# Fitting a minibinder to a Vibrio DUF3775 protein

A phenylalanine sits at the end of a helix in the target, a DUF3775 domain-containing protein from Vibrio. Valines and a leucine lie near it, and neighboring strands complete the site with a mix of polar and nonpolar side chains.

Target sequence: MNQNTQLTPFFVKVSARSGEVASRIVSQVILAPDADLAQDFAIFSLATDQSSLEWGEIDGAYEMGWEWAHEYYGAQEMTQEQLEVVSEFLKPITFNLEELIRDGGDWLEHNEEYKPNTSESQV

Starting binder, 84 residues: MEKELTEEELKEIKEKLEKFAKIQIEFANKETDSEFGLRLAKKEIEEIILDYLRRKIGKKIKSVKLELDENGEVTIKWSNKKLQ

A model of the two together, with the target as the first chain:
């Protein structure tokens, strides 16, 4: 979907862990409208089975029936100078709302402000 | 045909690596105070740099080492050797 949205570069970290398996921190560069969406899209992009993502239970999302937990570990807005240096090492990933809604498990159920205007019948 | 880099080109790459690593360490320090957390960040940085060097110079590169001194200064070393 083509959207006329201003995108800001964020350096985003996600903590990924599985049961008693050692956790790891994964860094990503996300071009996104804001830090919250950048963090969600970072988890979305990291997931192996995106459609299994379950949001709202932790600060992050579970994946594959809670076999994996992806937790927010920070998002920092990048300066243009930082982006120029970092982007040669970490390809920027562009936020896409339609993909997140379509393929992000139950993301939309926990982010209702992005739902179509189906609730207006009450007025 | 394999790519050969001049001494100047290699110096420029090393400077980019050090700038990248410094930025990454700065972000890591904002997220953790622990020695374990910093060690995880260093490992990730080394893996990213290794992948980058293998794309830029060649797959002969087998290892990367990031060193951080007491003043926060970063040194990056890499090697074509895997058994030394």
């Amino acid at each position: 979907m083509n959207q006329n949205t201003q995108l800001t570069p964020f350096f985003v970290k996600v903590s990924a862990r599985s049961g008693e398996v050692a956790s790891r921190i994964v860094s990503q560069v996300i071009l996104a409208p804001d830090a919250d969406l950048a963090q969600d899209f970072a988890i979305f992009s990291l997931a192996t089975d995106q459609s299994s993502l379950e949001w709202g239970e932790i600060d992050g999302a579970y994946e594959m029936g809670w076999e994996w937990a992806h937790e927010y570990y920070g998002a920092q807005e990048m300066t243009q100078e930082q982006l120029e240096v970092v982007s040669e090492f970490l390809k920027p990933i562009t936020f896409n709302l339609e993909e997140l809604i379509r393929d992000g498990g139950d993301w939309l159920e926990h982010n209702e402000e992005y739902k179509p205007n189906t609730s207006e019948s009450q007025v | 045909m394999e790519k050969e880099l001049t001494e100047e080109e290699l110096k420029e790459i090393k400077e980019k690596l050090e700038k990248f690593a410094k930025i990454q360490i700065e972000f890591a320090n904002k997220e953790t105070d622990s020695e374990f957390g910093l060690r995880l960040a260093k490992k990730e940085i080394e893996e990213i740099i290794l992948d980058y060097l293998r794309r830029k110079i060649g797959k002969k590169i087998k290892s990367v080492k990031l060193e951080l001194d007491e003043n926060g200064e970063v040194t990056i070393k890499w090697s074509n050797k895997k058994l030394q």

Every structure and outcome here is computed, not measured. A script picks the replacements, all in the binder, and each trial is compared with the best design so far, the incumbent.

## Trial 1: glutamine 24 to phenylalanine

Problem: What does an aromatic ring do here in the first helix?

Solution: The variant is predicted to bind more tightly and becomes the incumbent. Gln24 rests against target Phe11, while Phe24 keeps that contact and also reaches target Ser27. Binder Phe27 picks up target Gln82. A ring plausibly suits an aromatic neighbor better than a polar amide does.

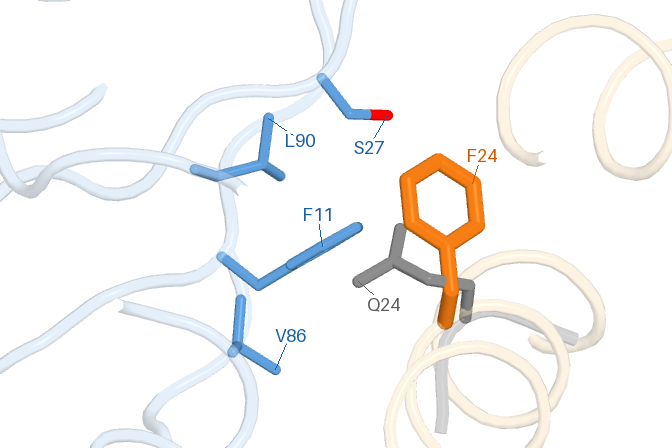
Glutamine 24 to phenylalanine near target Phe11 and Ser27, with the old side chain gray, the new one orange and the target blue. These views use one predicted model apiece and draw its polar contacts as dashes; the text counts only contacts that most of the models share.

## Trial 2: phenylalanine 20 to valine, glutamate 26 to asparagine, alanine 28 to glycine

Problem: How does the first helix fare with smaller side chains?

Solution: The set is computed to be unfavorable. Phe20 lies against target Val86, Phe89 and Leu90, whereas valine trades Leu90 for Val85. Asn26 loses a marginal contact, and Gly28 only grazes the target. Reduced hydrophobic coverage may be responsible, though glycine also tends to destabilize helices.

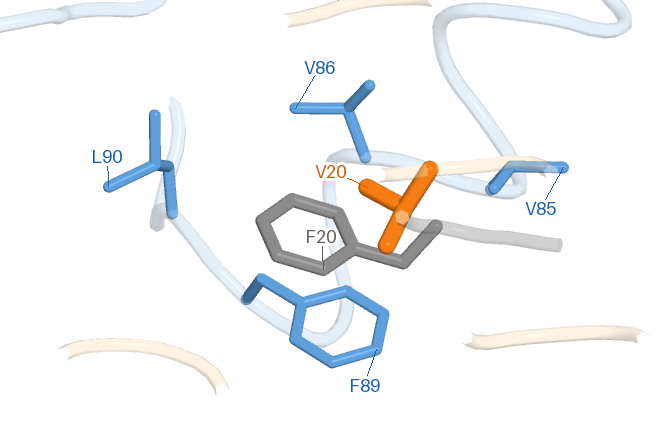
Phenylalanine 20 to valine near target Val85, Val86, Phe89 and Leu90.

## Trial 3: glutamate 26 to tyrosine, glutamate 44 to aspartate

Problem: What follows from making one acid aromatic and shortening another?

Solution: Predicted binding is about the same, so the incumbent stays. Tyr26 merely brushes target Gln82, as glutamate does. On the second helix, Asp44 keeps a hydrogen bond to the backbone of target Ser27 but gives up its other contacts with that serine.

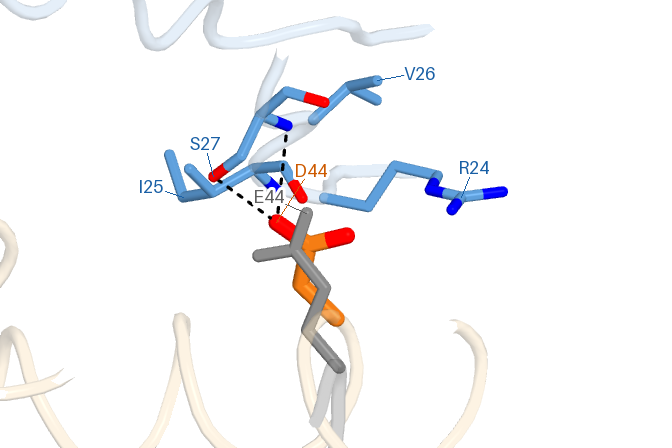
Glutamate 44 to aspartate near target Ile25, Val26 and Ser27.

## Trial 4: lysine 16 to glutamine, phenylalanine 24 to alanine

Problem: What happens when the first helix sheds a charge and a ring?

Solution: The pair is computed to be favorable and carries forward. Lys16's salt bridge to target Glu88 gives way to a hydrogen bond from Gln16, which also leans on target Phe89. Binder Arg55 gains a hydrogen bond to the Glu88 backbone. Ala24 has no lasting contact, so the ring appears dispensable, although neither replacement can be credited separately.

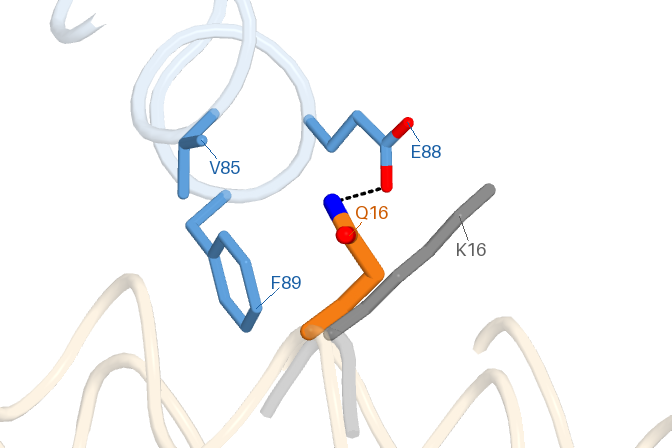
Lysine 16 to glutamine near target Glu88 and Phe89.

## Trial 5: asparagine 29 to methionine, glutamate 44 to aspartate, isoleucine 45 to threonine

Problem: How does the shorter acid behave with different companions?

Solution: This design is predicted to bind more tightly and takes over as incumbent. Asp44 stays against target Ile25 and Val26 and hydrogen-bonds to Ser27, losing the bond to its backbone. Positions 29 and 45 make no steady contact before or after. Binder Phe20 and Ala24 both settle onto target Phe11, suggesting a small shift in fit whose cause is unresolved.

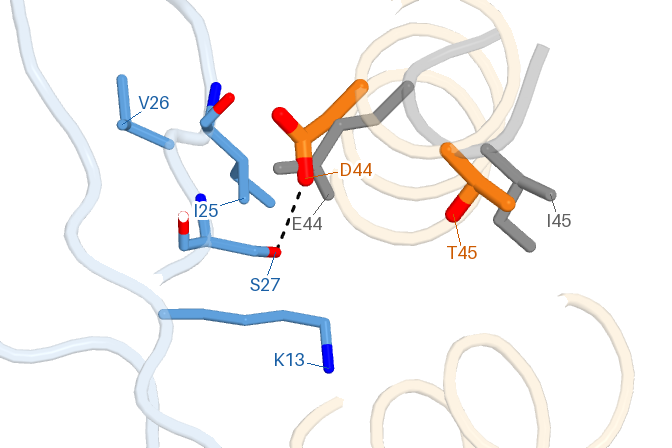
Glutamate 44 to aspartate and isoleucine 45 to threonine near target Ile25, Val26 and Ser27.

## Trial 6: phenylalanine 20 to tryptophan, isoleucine 23 to glutamine

Problem: What do a larger ring and a nearby amide do to the first helix?

Solution: Binding is predicted to be far weaker, and no reliable arrangement of the complex emerges. In the incumbent, Phe20 meets target Phe11, Val86 and Phe89, while Ile23 covers target Gln82, Val85 and Val86. Tryptophan may crowd this largely hydrophobic patch, and glutamine may bury a polar group there.

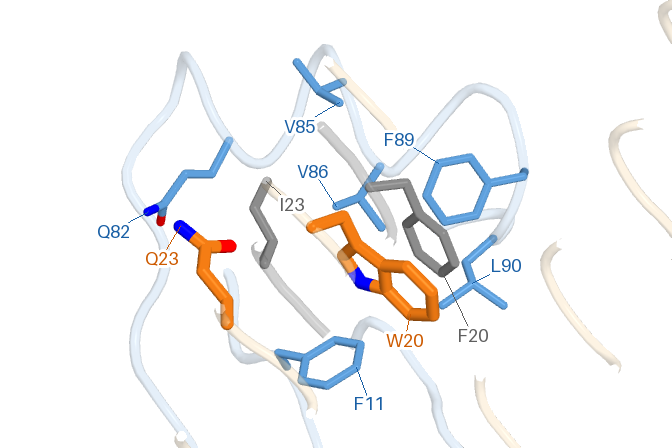
Phenylalanine 20 to tryptophan and isoleucine 23 to glutamine near target Phe11, Val85, Val86 and Phe89.

## Trial 7: leucine 17 to arginine, glutamate 31 to tryptophan

Problem: What if the first helix gains a charge in one place and loses one in another?

Solution: The combination is computed to be strongly unfavorable, leaving the binder's placement uncertain. The incumbent's Leu17 touches target Phe89, and its Glu31 forms a salt bridge with target Lys13 and a hydrogen bond with Gln76. Arginine would put charge beside a nonpolar ring, and tryptophan cannot supply the salt bridge.

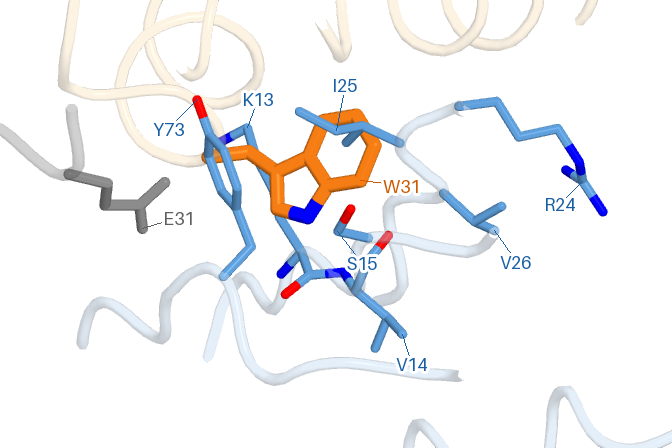
Glutamate 31 to tryptophan, laid onto the incumbent's pose, near target Lys13, Ile25 and Tyr73.

## Trial 8: phenylalanine 27 to arginine, isoleucine 49 to glutamate

Problem: How does a new charge on each helix fare?

Solution: The variant is predicted to bind much more weakly and finds no dependable pose. The incumbent's Phe27 spans target Phe11, Gln76 and Met78, while Ile49 only skims target Phe89. Losing the ring's broad nonpolar contact is a likely cost, though Glu49 could contribute.

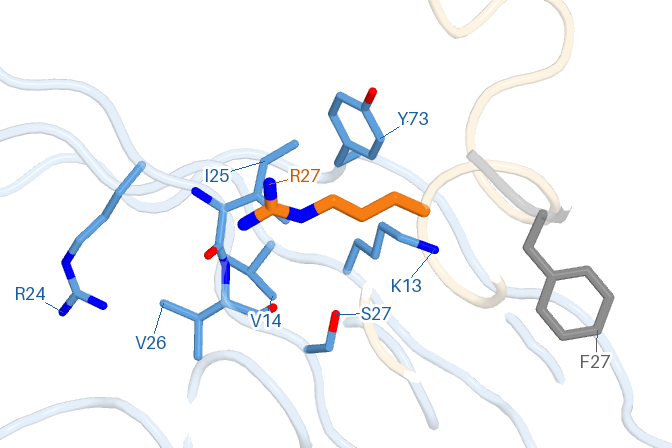
Phenylalanine 27 to arginine, laid onto the incumbent's pose, near target Lys13, Ile25 and Tyr73.

## Trial 9: alanine 28 to isoleucine, leucine 38 to histidine, leucine 40 to glutamine

Problem: What comes of a bulkier first helix and a more polar second one?

Solution: Together these are computed to be unfavorable. Gln40 retains leucine's contact with target Ile25 but not Ser23, His38 loses a faint touch on target Tyr73, and Ile28 still only grazes target Lys13. Binder Glu31 loses its salt bridge, so the cost may extend beyond the replaced positions.

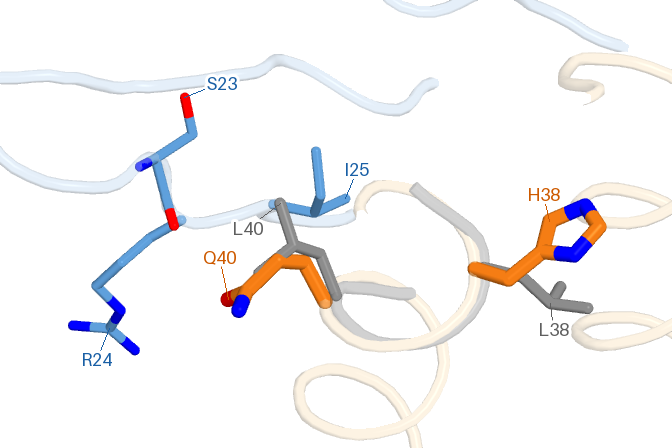
Leucine 40 to glutamine and leucine 38 to histidine near target Ser23, Arg24 and Ile25.

## Trial 10: phenylalanine 36 to tyrosine

Problem: Does adding a hydroxyl to this second-helix ring matter?

Solution: The replacement is computed to be neutral and is not kept. Phe36 has no steady partner, and tyrosine just brushes target Ala22 and Ser23, apparently too lightly to count.

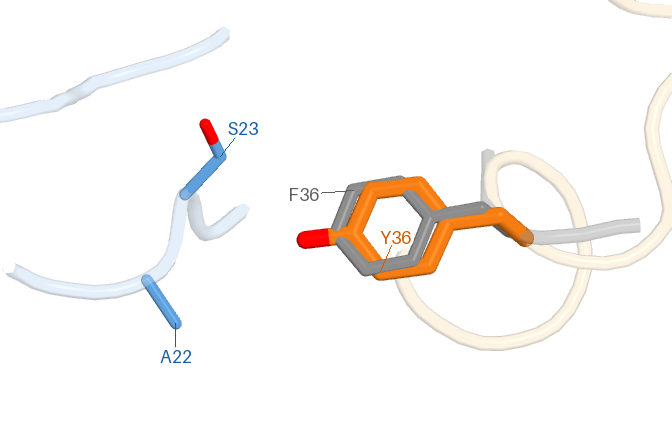
Phenylalanine 36 to tyrosine near target Ala22 and Ser23.

## Trial 11: alanine 24 to methionine

Problem: How does a long, flexible side chain do at this first-helix position?

Solution: Predicted binding is weaker. Met24 contacts target Phe11 just as alanine does, but binder Phe20 loses that ring and binder Gln16 loses its hydrogen bond to target Glu88. Methionine may unsettle its neighbors. Size alone is no explanation, since phenylalanine improves on glutamine here in an earlier background.

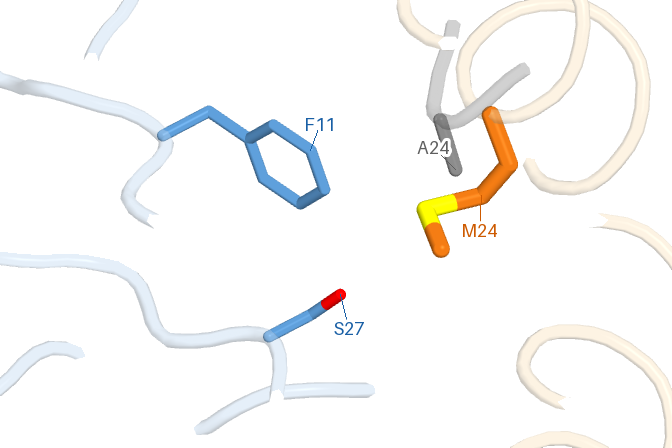
Alanine 24 to methionine near target Phe11 and Ser27.

## Trial 12: phenylalanine 36 to histidine

Problem: What about a smaller, polar ring on the second helix?

Solution: Predicted binding hardly moves, and the incumbent remains. Neither ring holds a contact with the target, which probably explains the indifference.

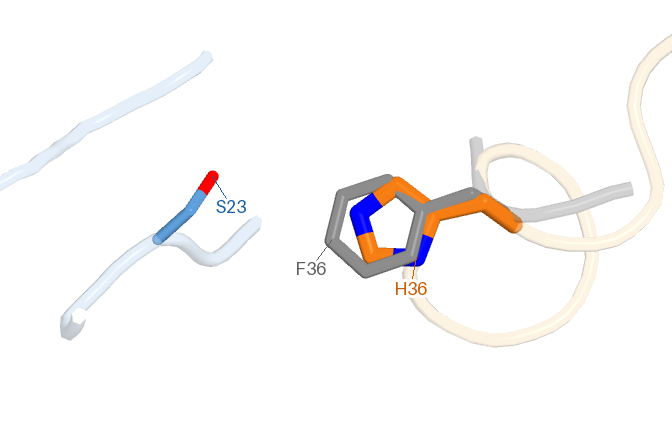
Phenylalanine 36 to histidine near target Ser23.

## Trial 13: glutamate 9 to glutamine, phenylalanine 36 to tyrosine, lysine 65 to arginine

Problem: Do conservative replacements across both helices and a strand add up?

Solution: Their computed effect is neutral, and none is retained. All three positions lack steady target contacts with either side chain.

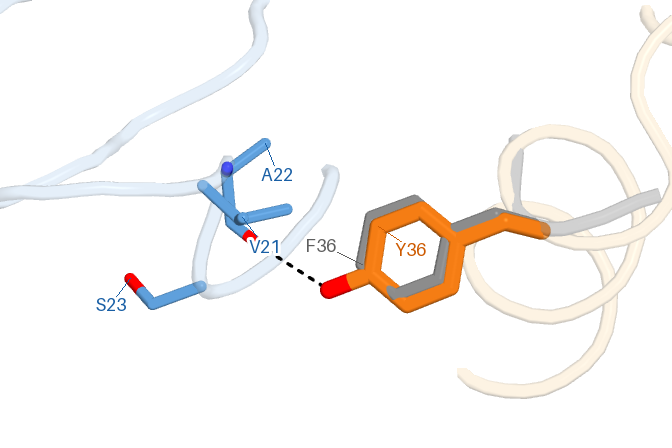
Phenylalanine 36 to tyrosine near target Val21, Ala22 and Ser23.

## Trial 14: leucine 38 to glutamine, tyrosine 52 to lysine, arginine 55 to methionine

Problem: What does rearranging the second helix's charge and polarity do?

Solution: The design is predicted to bind more weakly. Tyr52 hydrogen-bonds to target Glu88 and lies against both it and Phe89. Lys52 keeps Phe89 but bonds to the Glu88 backbone, while Met55 cannot make arginine's backbone hydrogen bond. Gln38, like leucine, grazes target Tyr73. Binder Gln16 also releases Glu88, so a thinner network there may explain the loss.

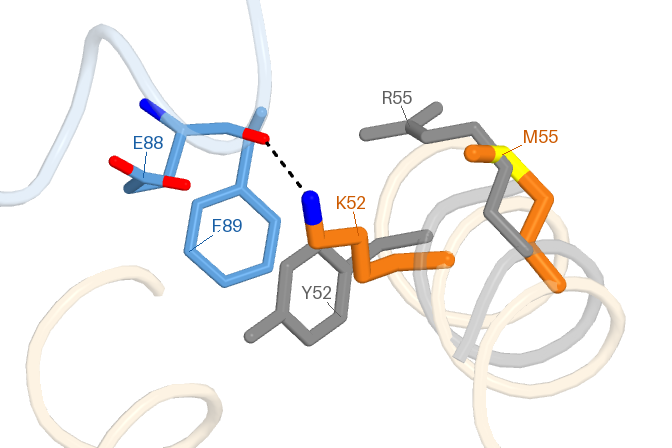
Tyrosine 52 to lysine and arginine 55 to methionine near target Glu88 and Phe89.

## Trial 15: glutamate 31 to glutamine, isoleucine 48 to arginine

Problem: How does a more positive charge on both helices play out?

Solution: The pair is computed to be unfavorable. Neutral Gln31 still touches target Lys13 but forms no salt bridge, and its hydrogen bond moves from target Gln76 to the Gly74 backbone. Ile48 covers target Phe89 and Leu90, whereas arginine holds only Leu90. Either loss could matter.

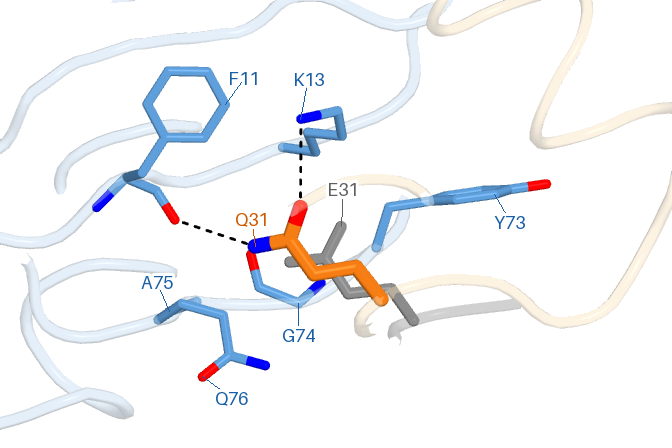
Glutamate 31 to glutamine near target Lys13, Gly74 and Gln76.

## Trial 16: aspartate 51 to glutamate, lysine 82 to proline

Problem: What do a longer acid in the second helix and a proline in a loop contribute?

Solution: Binding is predicted to be essentially unchanged, so both are set aside. Neither position engages the target before or after.

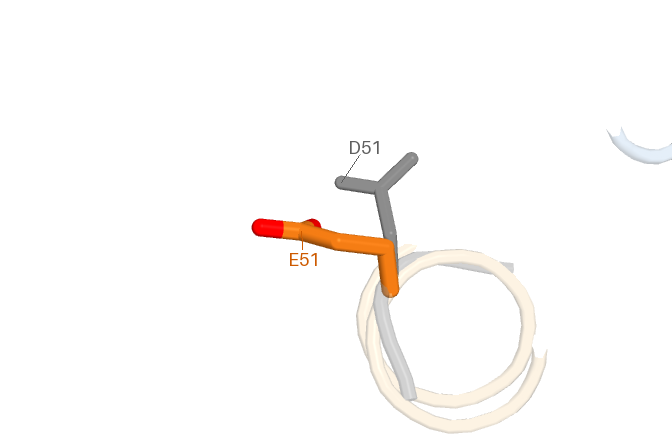
Aspartate 51 to glutamate, with no target residue close enough to draw.

## Trial 17: phenylalanine 20 to valine, leucine 38 to tyrosine, alanine 41 to leucine

Problem: What happens when bulk moves from the first helix to the second?

Solution: The result is computed to be strongly unfavorable. Val20 keeps target Val86 and Phe89 but misses Phe11, and Tyr38 has no steady contact. Leu41 presses on target Lys13, Ile25 and Tyr73, where alanine is hardly engaged. It may act as a wedge, because binder Glu31's salt bridge and binder Gly37's backbone hydrogen bond to Tyr73 both vanish.

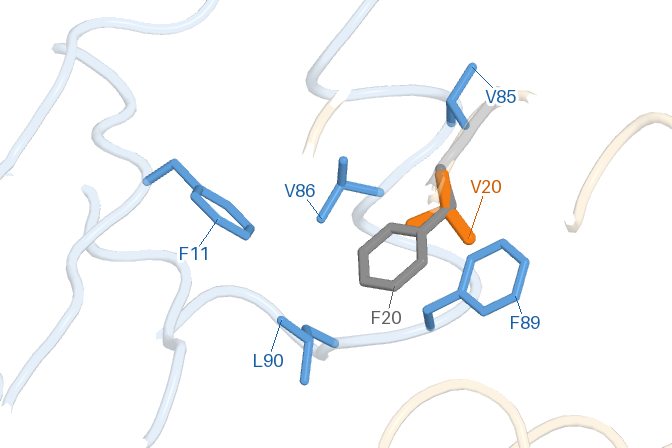
Phenylalanine 20 to valine near target Phe11, Val86 and Phe89.

## Trial 18: leucine 17 to alanine, aspartate 44 to glutamate

Problem: What comes of trimming a first-helix side chain and restoring the longer acid?

Solution: Predicted binding is about level, and the incumbent stands. Ala17 still touches target Phe89. Glu44 adds a salt bridge to target Lys13 and a hydrogen bond to the Ser27 backbone, but binder Phe20 loses target Phe11 and binder Phe27 shifts off target Met78. Gains and losses may cancel.

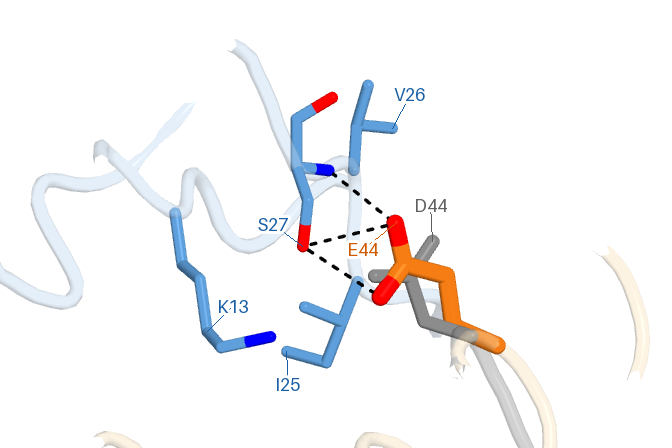
Aspartate 44 to glutamate near target Lys13, Ile25, Val26 and Ser27.

## The best design and what the target wants

The best design comes from trial 5. It has a confidently modelled interface and is predicted to bind far more tightly than the start, carrying Gln16, Ala24, Met29, Asp44 and Thr45.

Final sequence: MEKELTEEELKEIKEQLEKFAKIAIEFAMKETDSEFGLRLAKKDTEEIILDYLRRKIGKKIKSVKLELDENGEVTIKWSNKKLQ

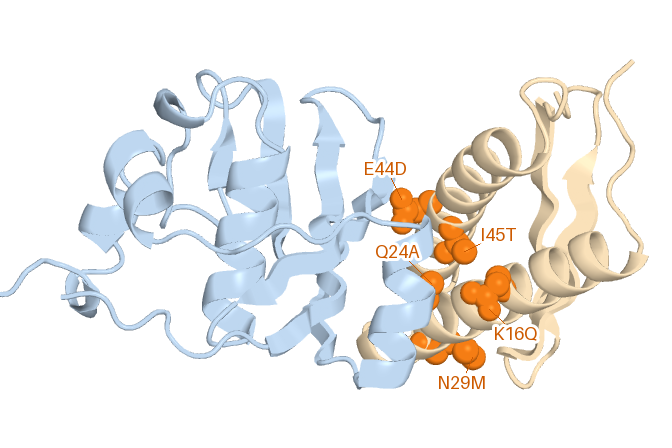
The final complex, target pale blue and binder pale orange, with side chains that differ from the start as orange spheres.

The predictions favor a hydrophobic center: binder Phe20 and Phe27 against target Phe11, Ile23 over target Val85 and Val86, and Ile48 on target Phe89 and Leu90. Leucine or alanine at binder position 17 can also meet Phe89, and binder Leu40 covers target Ile25.

Around that center, they favor matched polar groups. Binder Glu31 pairs with target Lys13 and Gln76, either acid at position 44 meets target Ser27, and binder Gln16, Tyr52 and Arg55 hydrogen-bond to target Glu88. Binder position 36 accepts every ring tried.

The predictions argue against methionine at binder position 24. With less certainty, because these replacements come in groups, they also discourage resizing Phe20, putting charged or polar side chains in the hydrophobic center, enlarging Ala41 and removing the charge of Glu31.